# A nanobody against an AIG2-like protein, mutation by mutation

A leucine on a surface loop marks this site, offering a binder both a greasy side chain and a backbone available for hydrogen bonding. It belongs to a gamma-glutamylcyclotransferase AIG2-like domain-containing protein from Actinomycetota. None of these binders was made or assayed, so every structure and outcome is a prediction.

Target sequence: MTRLAVFAYGSLASMASAERTLERPVPNAGLARLTGWRRRWSQARDNLRSEKTFARADDGTVPPHCLGLNIERSADPGPNGVLIEIAEDELDRLGVREMRYDRIDVTAEIATEGRLEFDRVFTFTAKSRNHAETPPPGAVILASYTRAVEAAFEALGPGELDLFRETTDPRPVDVVEGVLVRDQIPVGNPRDW

Starting nanobody: QVQLQESGGGSVQAGGSLRLSCVASGSGAKIKHADWYRQAPGKQRELVAGIDDDGDQYYGDFVKGRFTISRDNAKNTVYLQMDSLKPEDTAVYYCAAIVETRAGVLIYYWGHGTQVTVSS

Predicted complex (target, then binder):
């Protein structure tokens, strides 16, 4: 039987968040490193035309883009994350959540303690139209997003949050509190980021 | 200070038509993305139509081809043409828009609403 996993390196590293997407319990299926890649703030969501728009809580202005985490090929440092076992038909549900990313096979690049127990491991890298080598003018990072990601890594166990911080490029823009002001997301899929 | 001003509401018989307008006022203000919402008493506010600065349009499911959103950038105005009106279209209609100010910042504004009443 083919065993499949996803390497979660950002907000999907939250088991609670993964459970909402997959509609089932999602156990931690192992800590891992992704060799040959780096983690950056290079996924750009168009905050004006997307399914949701956030305004800055402090002054009501609307940033044109909000940045999310991405992975890009690089010799080092090999970002940490968590494996989530998935069924083949669950890949489509994850694809809906990760609509600004392409799914890629990273099986050969996963490093774990001990033997890798999965036949295939996938992850997500930003689509070219959602990738920004440098931040677009006025781009921000939503504080709720970064809080959710750091809480996820803290929950993975001792040292995992520190390793997340050590293996993620510096934030290239301000982190701001946001308020959802335009929402076209269907009921039952709310996110604060 | 930018304001959104709706106009064109009123009372009509079922099957009739109305054209709503939403004008952004304020020196140098430009509408980037605009939506029309409606809210009937006791109901949640719902999207009617939206238009971006490229002119791409989207509609709520209940519209079923009866309404058309459009814009005139020279007048800084967004329109909602409502045809084949039904009593269930009775609601307060709101314009909401992302507006670029003269300083190049973007702010999301709501209008005060205009009443549409469709009698059977």
């Amino acid at each position: 039987m083919t065993r499949l996993a996803v390497f979660a390196y950002g907000s999907l590293a939250s088991m609670a968040s993964a459970e909402r997407t997959l509609e089932r319990p999602v156990p931690n299926a192992g800590l891992a490193r992704l060799t040959g890649w780096r983690r950056r703030w290079s996924q750009a969501r168009d905050n004006l035309r997307s399914e949701k728009t956030f305004a800055r809580a402090d002054d009501g202005t609307v940033p044109p883009h909000c940045l999310g985490l991405n992975i890009e090929r690089s010799a080092d440092p090999g970002p940490n994350g968590v494996l989530i076992e998935i069924a083949e038909d669950e890949l489509d549900r994850l694809g809906v959540r990760e609509m600004r990313y392409d799914r890629i096979d990273v099986t050969a690049e996963i490093a774990t303690e001990g033997r890798l127990e999965f036949d295939r491991v996938f992850t997500f890298t930003a689509k070219s139209r959602n990738h920004a080598e440098t931040p677009p003018p006025g781009a921000v990072i939503l504080a709720s997003y970064t809080r959710a990601v750091e809480a996820a890594f803290e929950a993975l166990g001792p040292g995992e949050l520190d390793l997340f911080r050590e293996t993620t490029d510096p934030r290239p823009v301000d982190v701001v509190e946001g308020v959802l002001v335009r929402d076209q997301i269907p009921v039952g899929n709310p996110r604060d980021w | 200070q930018v304001q959104l001003q709706e106009s064109g509401g009123g009372s009509v018989q079922a099957g009739g038509s109305l054209r709503l307008s939403c004008v952004a006022s304020g020196s140098g203000a430009k509408i980037k993305h605009a939506d029309w919402y409606r809210q009937a008493p006791g109901k949640q506010r719902e999207l009617v139509a939206g238009i971006d600065d490229d002119g791409d349009q989207y509609y709520g499911d209940f519209v079923k081809g009866r309404f058309t959103i459009s814009r005139d950038n020279a007048k800084n105005t967004v329109y909602l043409q409502m045809d084949s009106l039904k009593p269930e279209d009775t609601a307060v209609y709101y314009c909401a828009a992302i507006v670029e100010t003269r300083a190049g910042v973007l702010i999301y504004y709501w209008g005060h609403g205009t009443q549409v009443t469709v009698s059977s």

Numbering is sequential along each chain, without an antibody scheme. That leucine, Leu48, lay against the binder's Ile98 and Leu106, and its backbone hydrogen-bonded to the binder's His33. Next door, target Arg49 formed salt bridges with Asp52, Asp53 and Asp54 of CDR2. The starting nanobody served as the first lead.

## Val105Thr + Tyr108Ile

In CDR3, Val105 grazed target Thr61, while Tyr108 rested on target Val181 and Arg182. The design ranked far worse, and no reliable complex emerged. Branched isoleucine may have covered that strand poorly, though the threonine could also have been responsible.

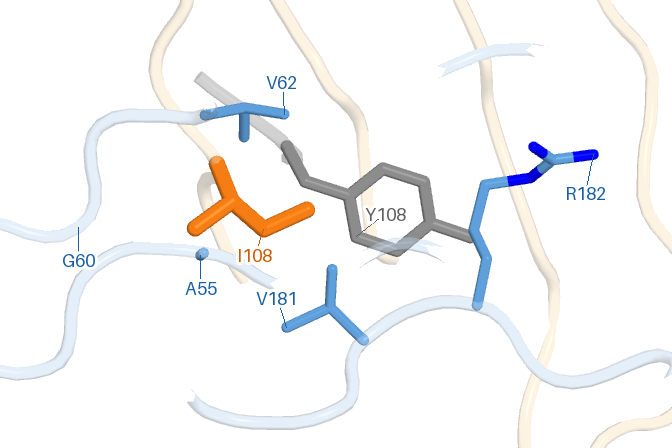
Tyr108Ile near target Val181 and Arg182, with the old side chain gray, the new one orange and target residues blue. Here and below, any dashes link polar atoms that lie close in one sampled model; only those that persist from model to model count as bonds in the text.

## Asp54Asn + Tyr108Lys

Asp54 paired with target Arg49, and Tyr108 covered target Val181 and Arg182. These mutations were predicted to be strongly deleterious, leaving the binding mode uncertain. Both made the binder more positive opposite an arginine, a plausible cost.

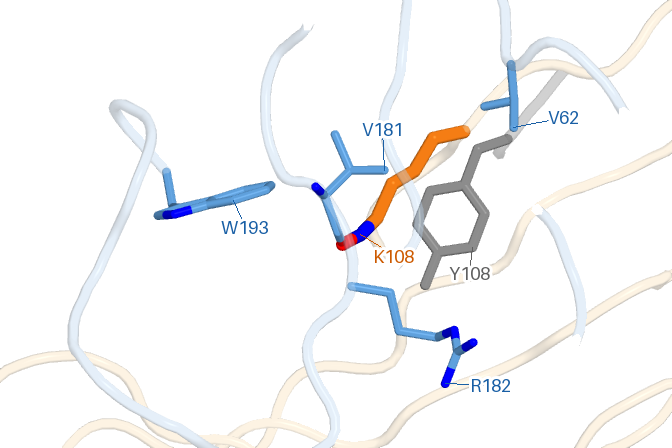
Tyr108Lys beside target Val62, Val181 and Arg182.

## Ile107Phe

Ile107 of CDR3 leaned on target Thr61. Phenylalanine was computed to be favorable and entered the current lead. It reached target Gly60 as well, probably because a flat ring can lie close to a residue with no side chain. Elsewhere, the binder's Tyr37 gained a hydrogen bond to target Gln184, while Asp53 lost its salt bridge.

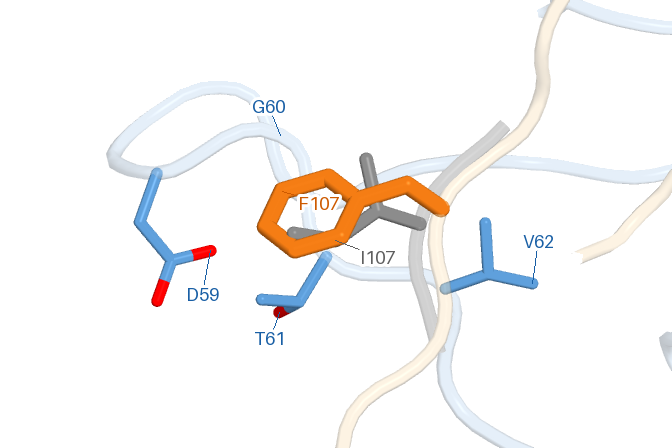
Ile107Phe along the target loop from Asp59 to Val62.

## His33Phe + Phe107Leu

His33, in CDR1, hydrogen-bonded to the backbone of target Leu48, and Phe107 spanned target Gly60 and Thr61. The calculation heavily disfavored the pair. Phe33 touched target Leu48, Arg49 and Arg182, but its ring could not supply the hydrogen bond, and Leu107 reached only Thr61. Either loss may have outweighed the return of Asp53's salt bridge.

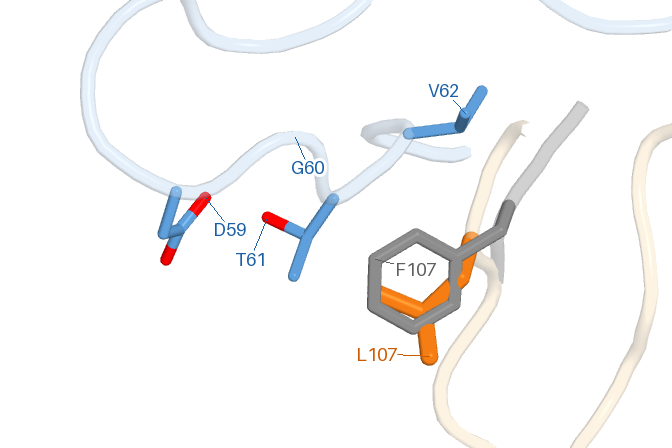
Phe107Leu next to target Gly60 and Thr61.

## Leu106Val + Phe107Thr + Tyr108Trp

Leu106 touched target Leu48 and made a backbone-to-backbone hydrogen bond with target Val62. Phe107 lay over target Gly60 and Thr61, and Tyr108 over Val181 and Arg182. The design ranked much worse and could not be placed dependably. Shrinking two neighbors while enlarging the third may have spoiled the fit of CDR3.

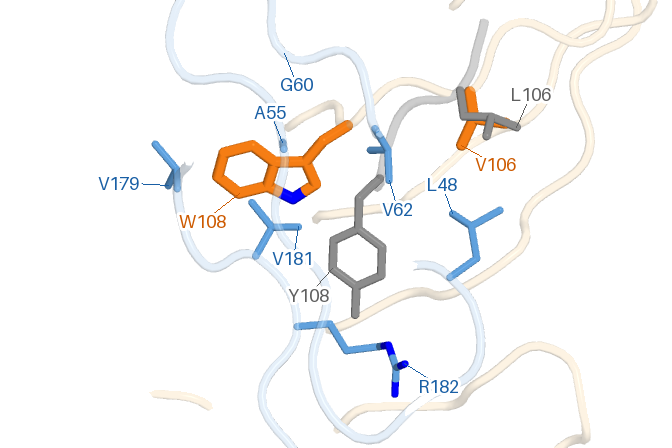
Leu106Val and Tyr108Trp amid target Leu48, Val62, Val181 and Arg182.

## Tyr58Asp

Tyr58, in CDR2, sat against target Gln184. The mutation was predicted to be beneficial and was carried forward. Asp58 made no lasting contact with the target, so contacts do not explain the gain, although negative charge in the vicinity of target Arg182 might have helped.

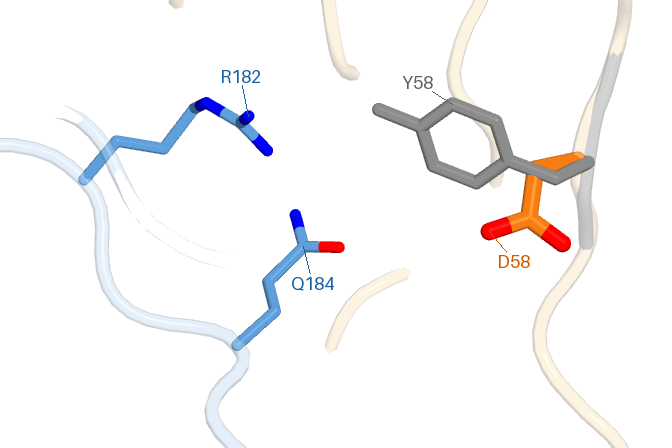
Tyr58Asp with target Arg182 and Gln184.

## Ile98Leu + Phe107Pro + Tyr108Ser

Ile98 of CDR3 met target Leu48 and Thr53, while the rings at 107 and 108 covered the target's Gly60 loop and Val181 strand. The combination was computed to be highly unfavorable, with no trustworthy arrangement of the chains. It removed much nonpolar surface, and proline may have distorted CDR3.

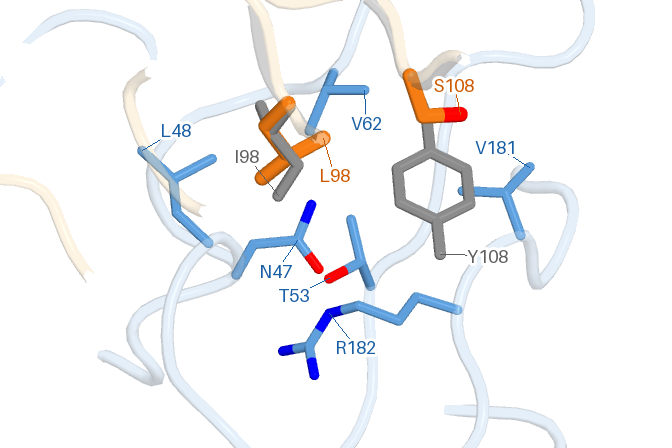
Ile98Leu and Tyr108Ser, overlaid on the earlier design's pose, near target Leu48, Thr53, Val181 and Arg182.

## Lys32Ile + Asp54Tyr

Lys32 of CDR1 only brushed target Leu48, and Asp54 was salt-bridged to target Arg49. The design ranked far better and became the current lead. Ile32 settled against Leu48, and Tyr54 against Arg49. The binder's Asp52 lost its salt bridge, while His33's hydrogen bond to Leu48, which had lapsed, returned.

Arginine has a flat head and a hydrocarbon stem, so an aromatic neighbor can suit it. Removing a nearby lysine may also have helped, and the credit cannot be divided.

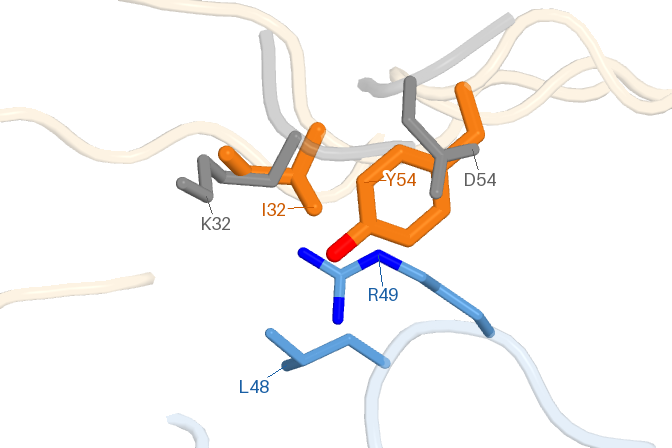
Lys32Ile and Asp54Tyr beside target Leu48 and Arg49.

## Ile98Leu

Ile98, in contact with target Leu48 and Thr53, was now changed alone. Leucine was strongly disfavored by the calculation. It kept Leu48 but traded Thr53 for target Val62. The binder's His33 switched its hydrogen bond from Leu48 to target Arg182, Asp35 gained a salt bridge to that arginine, and Tyr37 let go of target Gln184. Merely moving a side-chain branch apparently rearranged the surrounding interface.

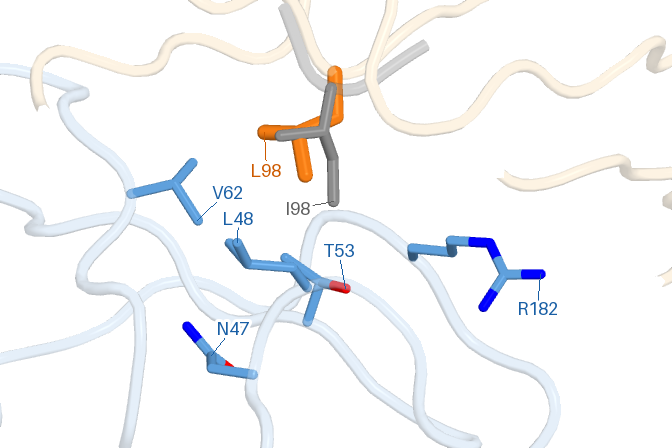
Ile98Leu among target Leu48, Thr53, Val62 and Arg182.

## Ile98Ser + Val105Ala + Leu106Lys

Ile98 and Leu106 both touched target Leu48, Leu106 also bonded to the backbone of target Val62, and Val105 skimmed target Thr61. The predicted effect was severely deleterious. The nanobody shifted, none of the new residues kept hold of the target, and His33 lost its hydrogen bond. Polar replacements probably deprived Leu48 of its nonpolar surroundings.

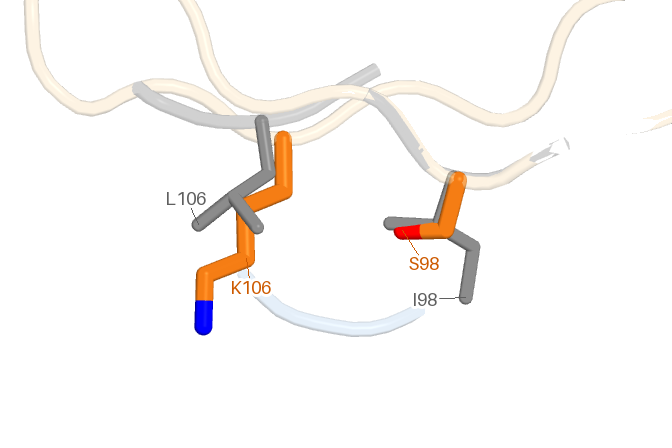
Ile98Ser and Leu106Lys, with the old binder overlaid on the new pose and no target residue near enough to draw.

## Asp35Leu + Phe107Arg

Asp35 of CDR1 lay at the fringe of target Arg182, and Phe107 covered target Gly60 and Thr61. This design ranked far below the current lead and yielded no convincing complex. Losing an acid near the arginine could have hurt, as could swapping the ring for a flexible, charged chain.

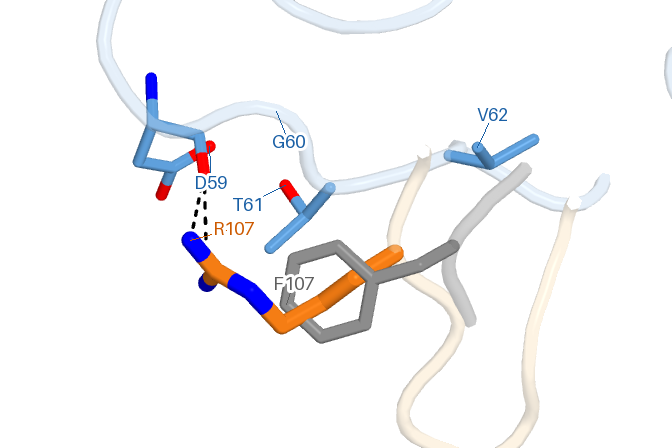
Phe107Arg by target Asp59, Gly60, Thr61 and Val62.

## His33Thr + Asp52Asn + Leu106Tyr

His33 bonded to the backbone of target Leu48, Asp52 touched target Arg49, and Leu106 engaged target Leu48 and Val62. The calculation favored the trio, which joined the current lead.

Thr33 preserved the hydrogen bond, and Asn52 stayed against Arg49. Tyr106 kept the backbone bond to Val62 while contacting Leu48, Val62 and Pro64 of the target. The binder's Asp35 gained a salt bridge to target Arg182 and a hydrogen bond to Gln184, and Ile32 reached Arg49. Broader coverage by tyrosine, or room freed by threonine, could explain the improvement.

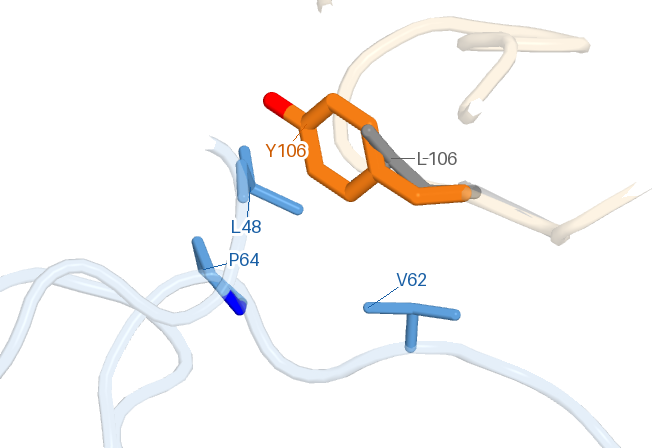
Leu106Tyr with target Leu48, Val62 and Pro64.

## Asp53Ser + Tyr106Arg + Tyr108Met

Asp53 was again salt-bridged to target Arg49, Tyr106 covered target Leu48, Val62 and Pro64, and Tyr108 lay on target Val181 and Arg182. Together the mutations were computed to be very unfavorable, and the docking became unreliable. The missing acid and a charge on a nonpolar patch were both plausible causes.

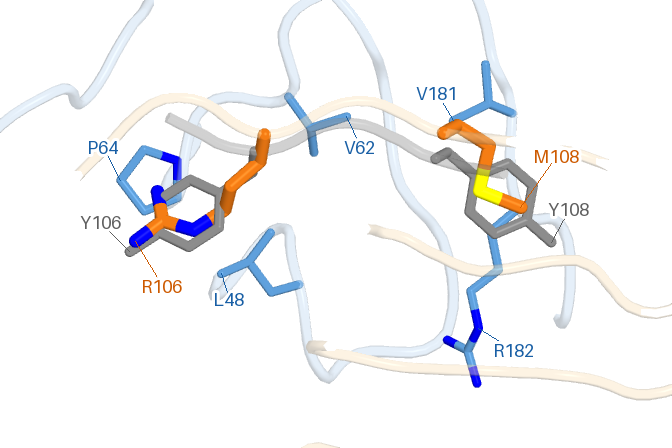
Tyr106Arg and Tyr108Met near target Leu48, Val62, Pro64, Val181 and Arg182.

## Asn52Asp + Gln57Thr + Tyr108Leu

Asn52 touched target Arg49, Gln57 in CDR2 had no persistent partner, and Tyr108 met target Val181 and Arg182. The set was predicted to be neutral and was not retained. Asp52 and Leu108 kept their predecessors' contacts, and Thr57 remained unengaged. Position 108 therefore seemed able to manage without a ring, at least in this setting.

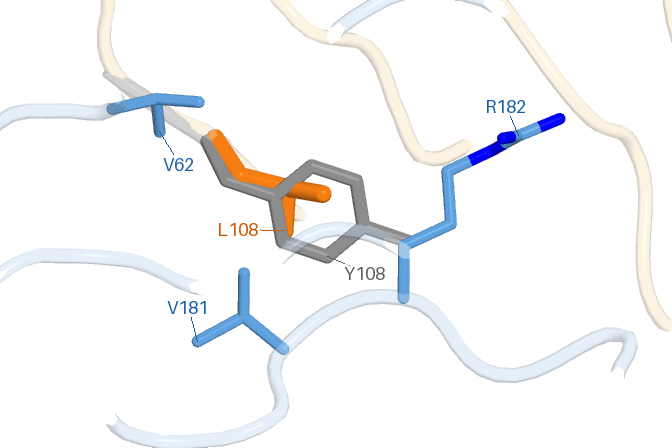
Tyr108Leu alongside target Val62, Val181 and Arg182.

## Tyr108Asp

Only Tyr108, over target Val181 and Arg182, was replaced. Aspartate ranked far worse. It touched Val181 but lost Arg182, despite their opposite charges. The binder's Tyr37 also lost its bond to target Gln184, and Ile98 parted from target Leu48. This position probably needed nonpolar surface, which a short acid could not provide.

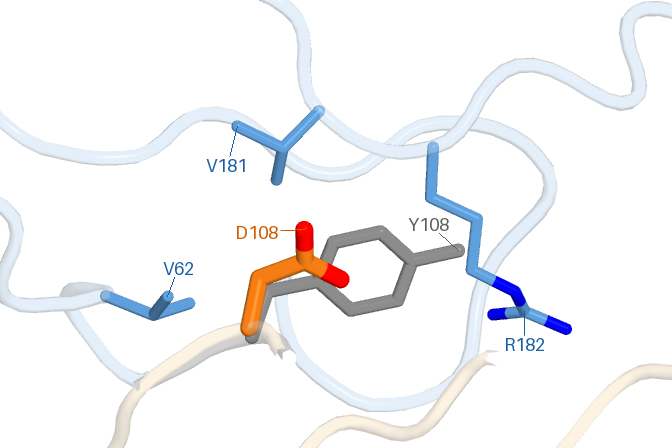
Tyr108Asp close to target Val181 and Arg182.

## Asn52Glu + Ile98Trp

Asn52 bordered target Arg49, and Ile98 nestled against target Leu48 and Thr53. The calculation sharply disfavored the pair and found no credible binding mode. Tryptophan likely overfilled a position sensitive even to leucine, though the longer glutamate may have contributed.

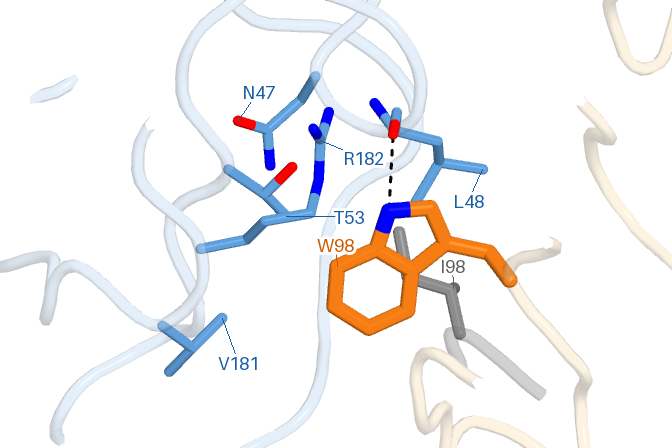
Ile98Trp among target Asn47, Leu48, Thr53 and Arg182.

## The resulting nanobody

The best design carried Lys32Ile + His33Thr + Asp52Asn + Asp54Tyr + Tyr58Asp + Leu106Tyr + Ile107Phe. It ranked far better than the start, with a confidently predicted interface.

Final nanobody: QVQLQESGGGSVQAGGSLRLSCVASGSGAKIITADWYRQAPGKQRELVAGINDYGDQDYGDFVKGRFTISRDNAKNTVYLQMDSLKPEDTAVYYCAAIVETRAGVYFYYWGHGTQVTVSS

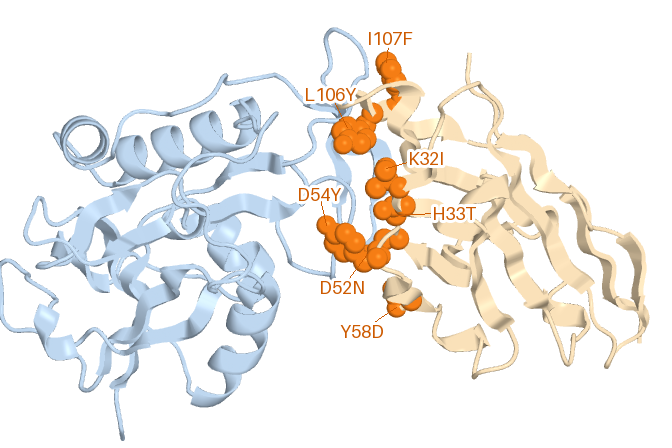
The final complex, with the target pale blue, the binder pale orange and side chains that differ from the start as orange spheres.

## What this target wants from a binder

The predictions favored surrounding target Leu48 with the binder's Ile32, Ile98 and Tyr106, while a polar side chain at 33, threonine or histidine, bonded to its backbone. Position 98 appeared particularly selective for isoleucine.

Along CDR3, they favored Tyr106 over target Val62 and Pro64 with its backbone hydrogen bond intact, Phe107 across target Gly60 and Thr61, and tyrosine or possibly leucine at 108 against target Val181 and Arg182.

Target Arg49 was best served in the models by mixed chemistry: an acid at 53, a ring at 54, and asparagine or aspartate at 52. The binder's Asp35 paired with target Arg182 and joined framework residues Tyr37 and Leu47 around target Gln184. At 58, aspartate was preferred to tyrosine despite making no lasting contact.

The clearest mutations to avoid were Ile98Leu and Tyr108Asp, each predicted to be strongly deleterious alone. Designs with lysine or arginine at 106 to 108, small side chains there, or phenylalanine at 33 were also disfavored, but always alongside other mutations, so those warnings are less certain.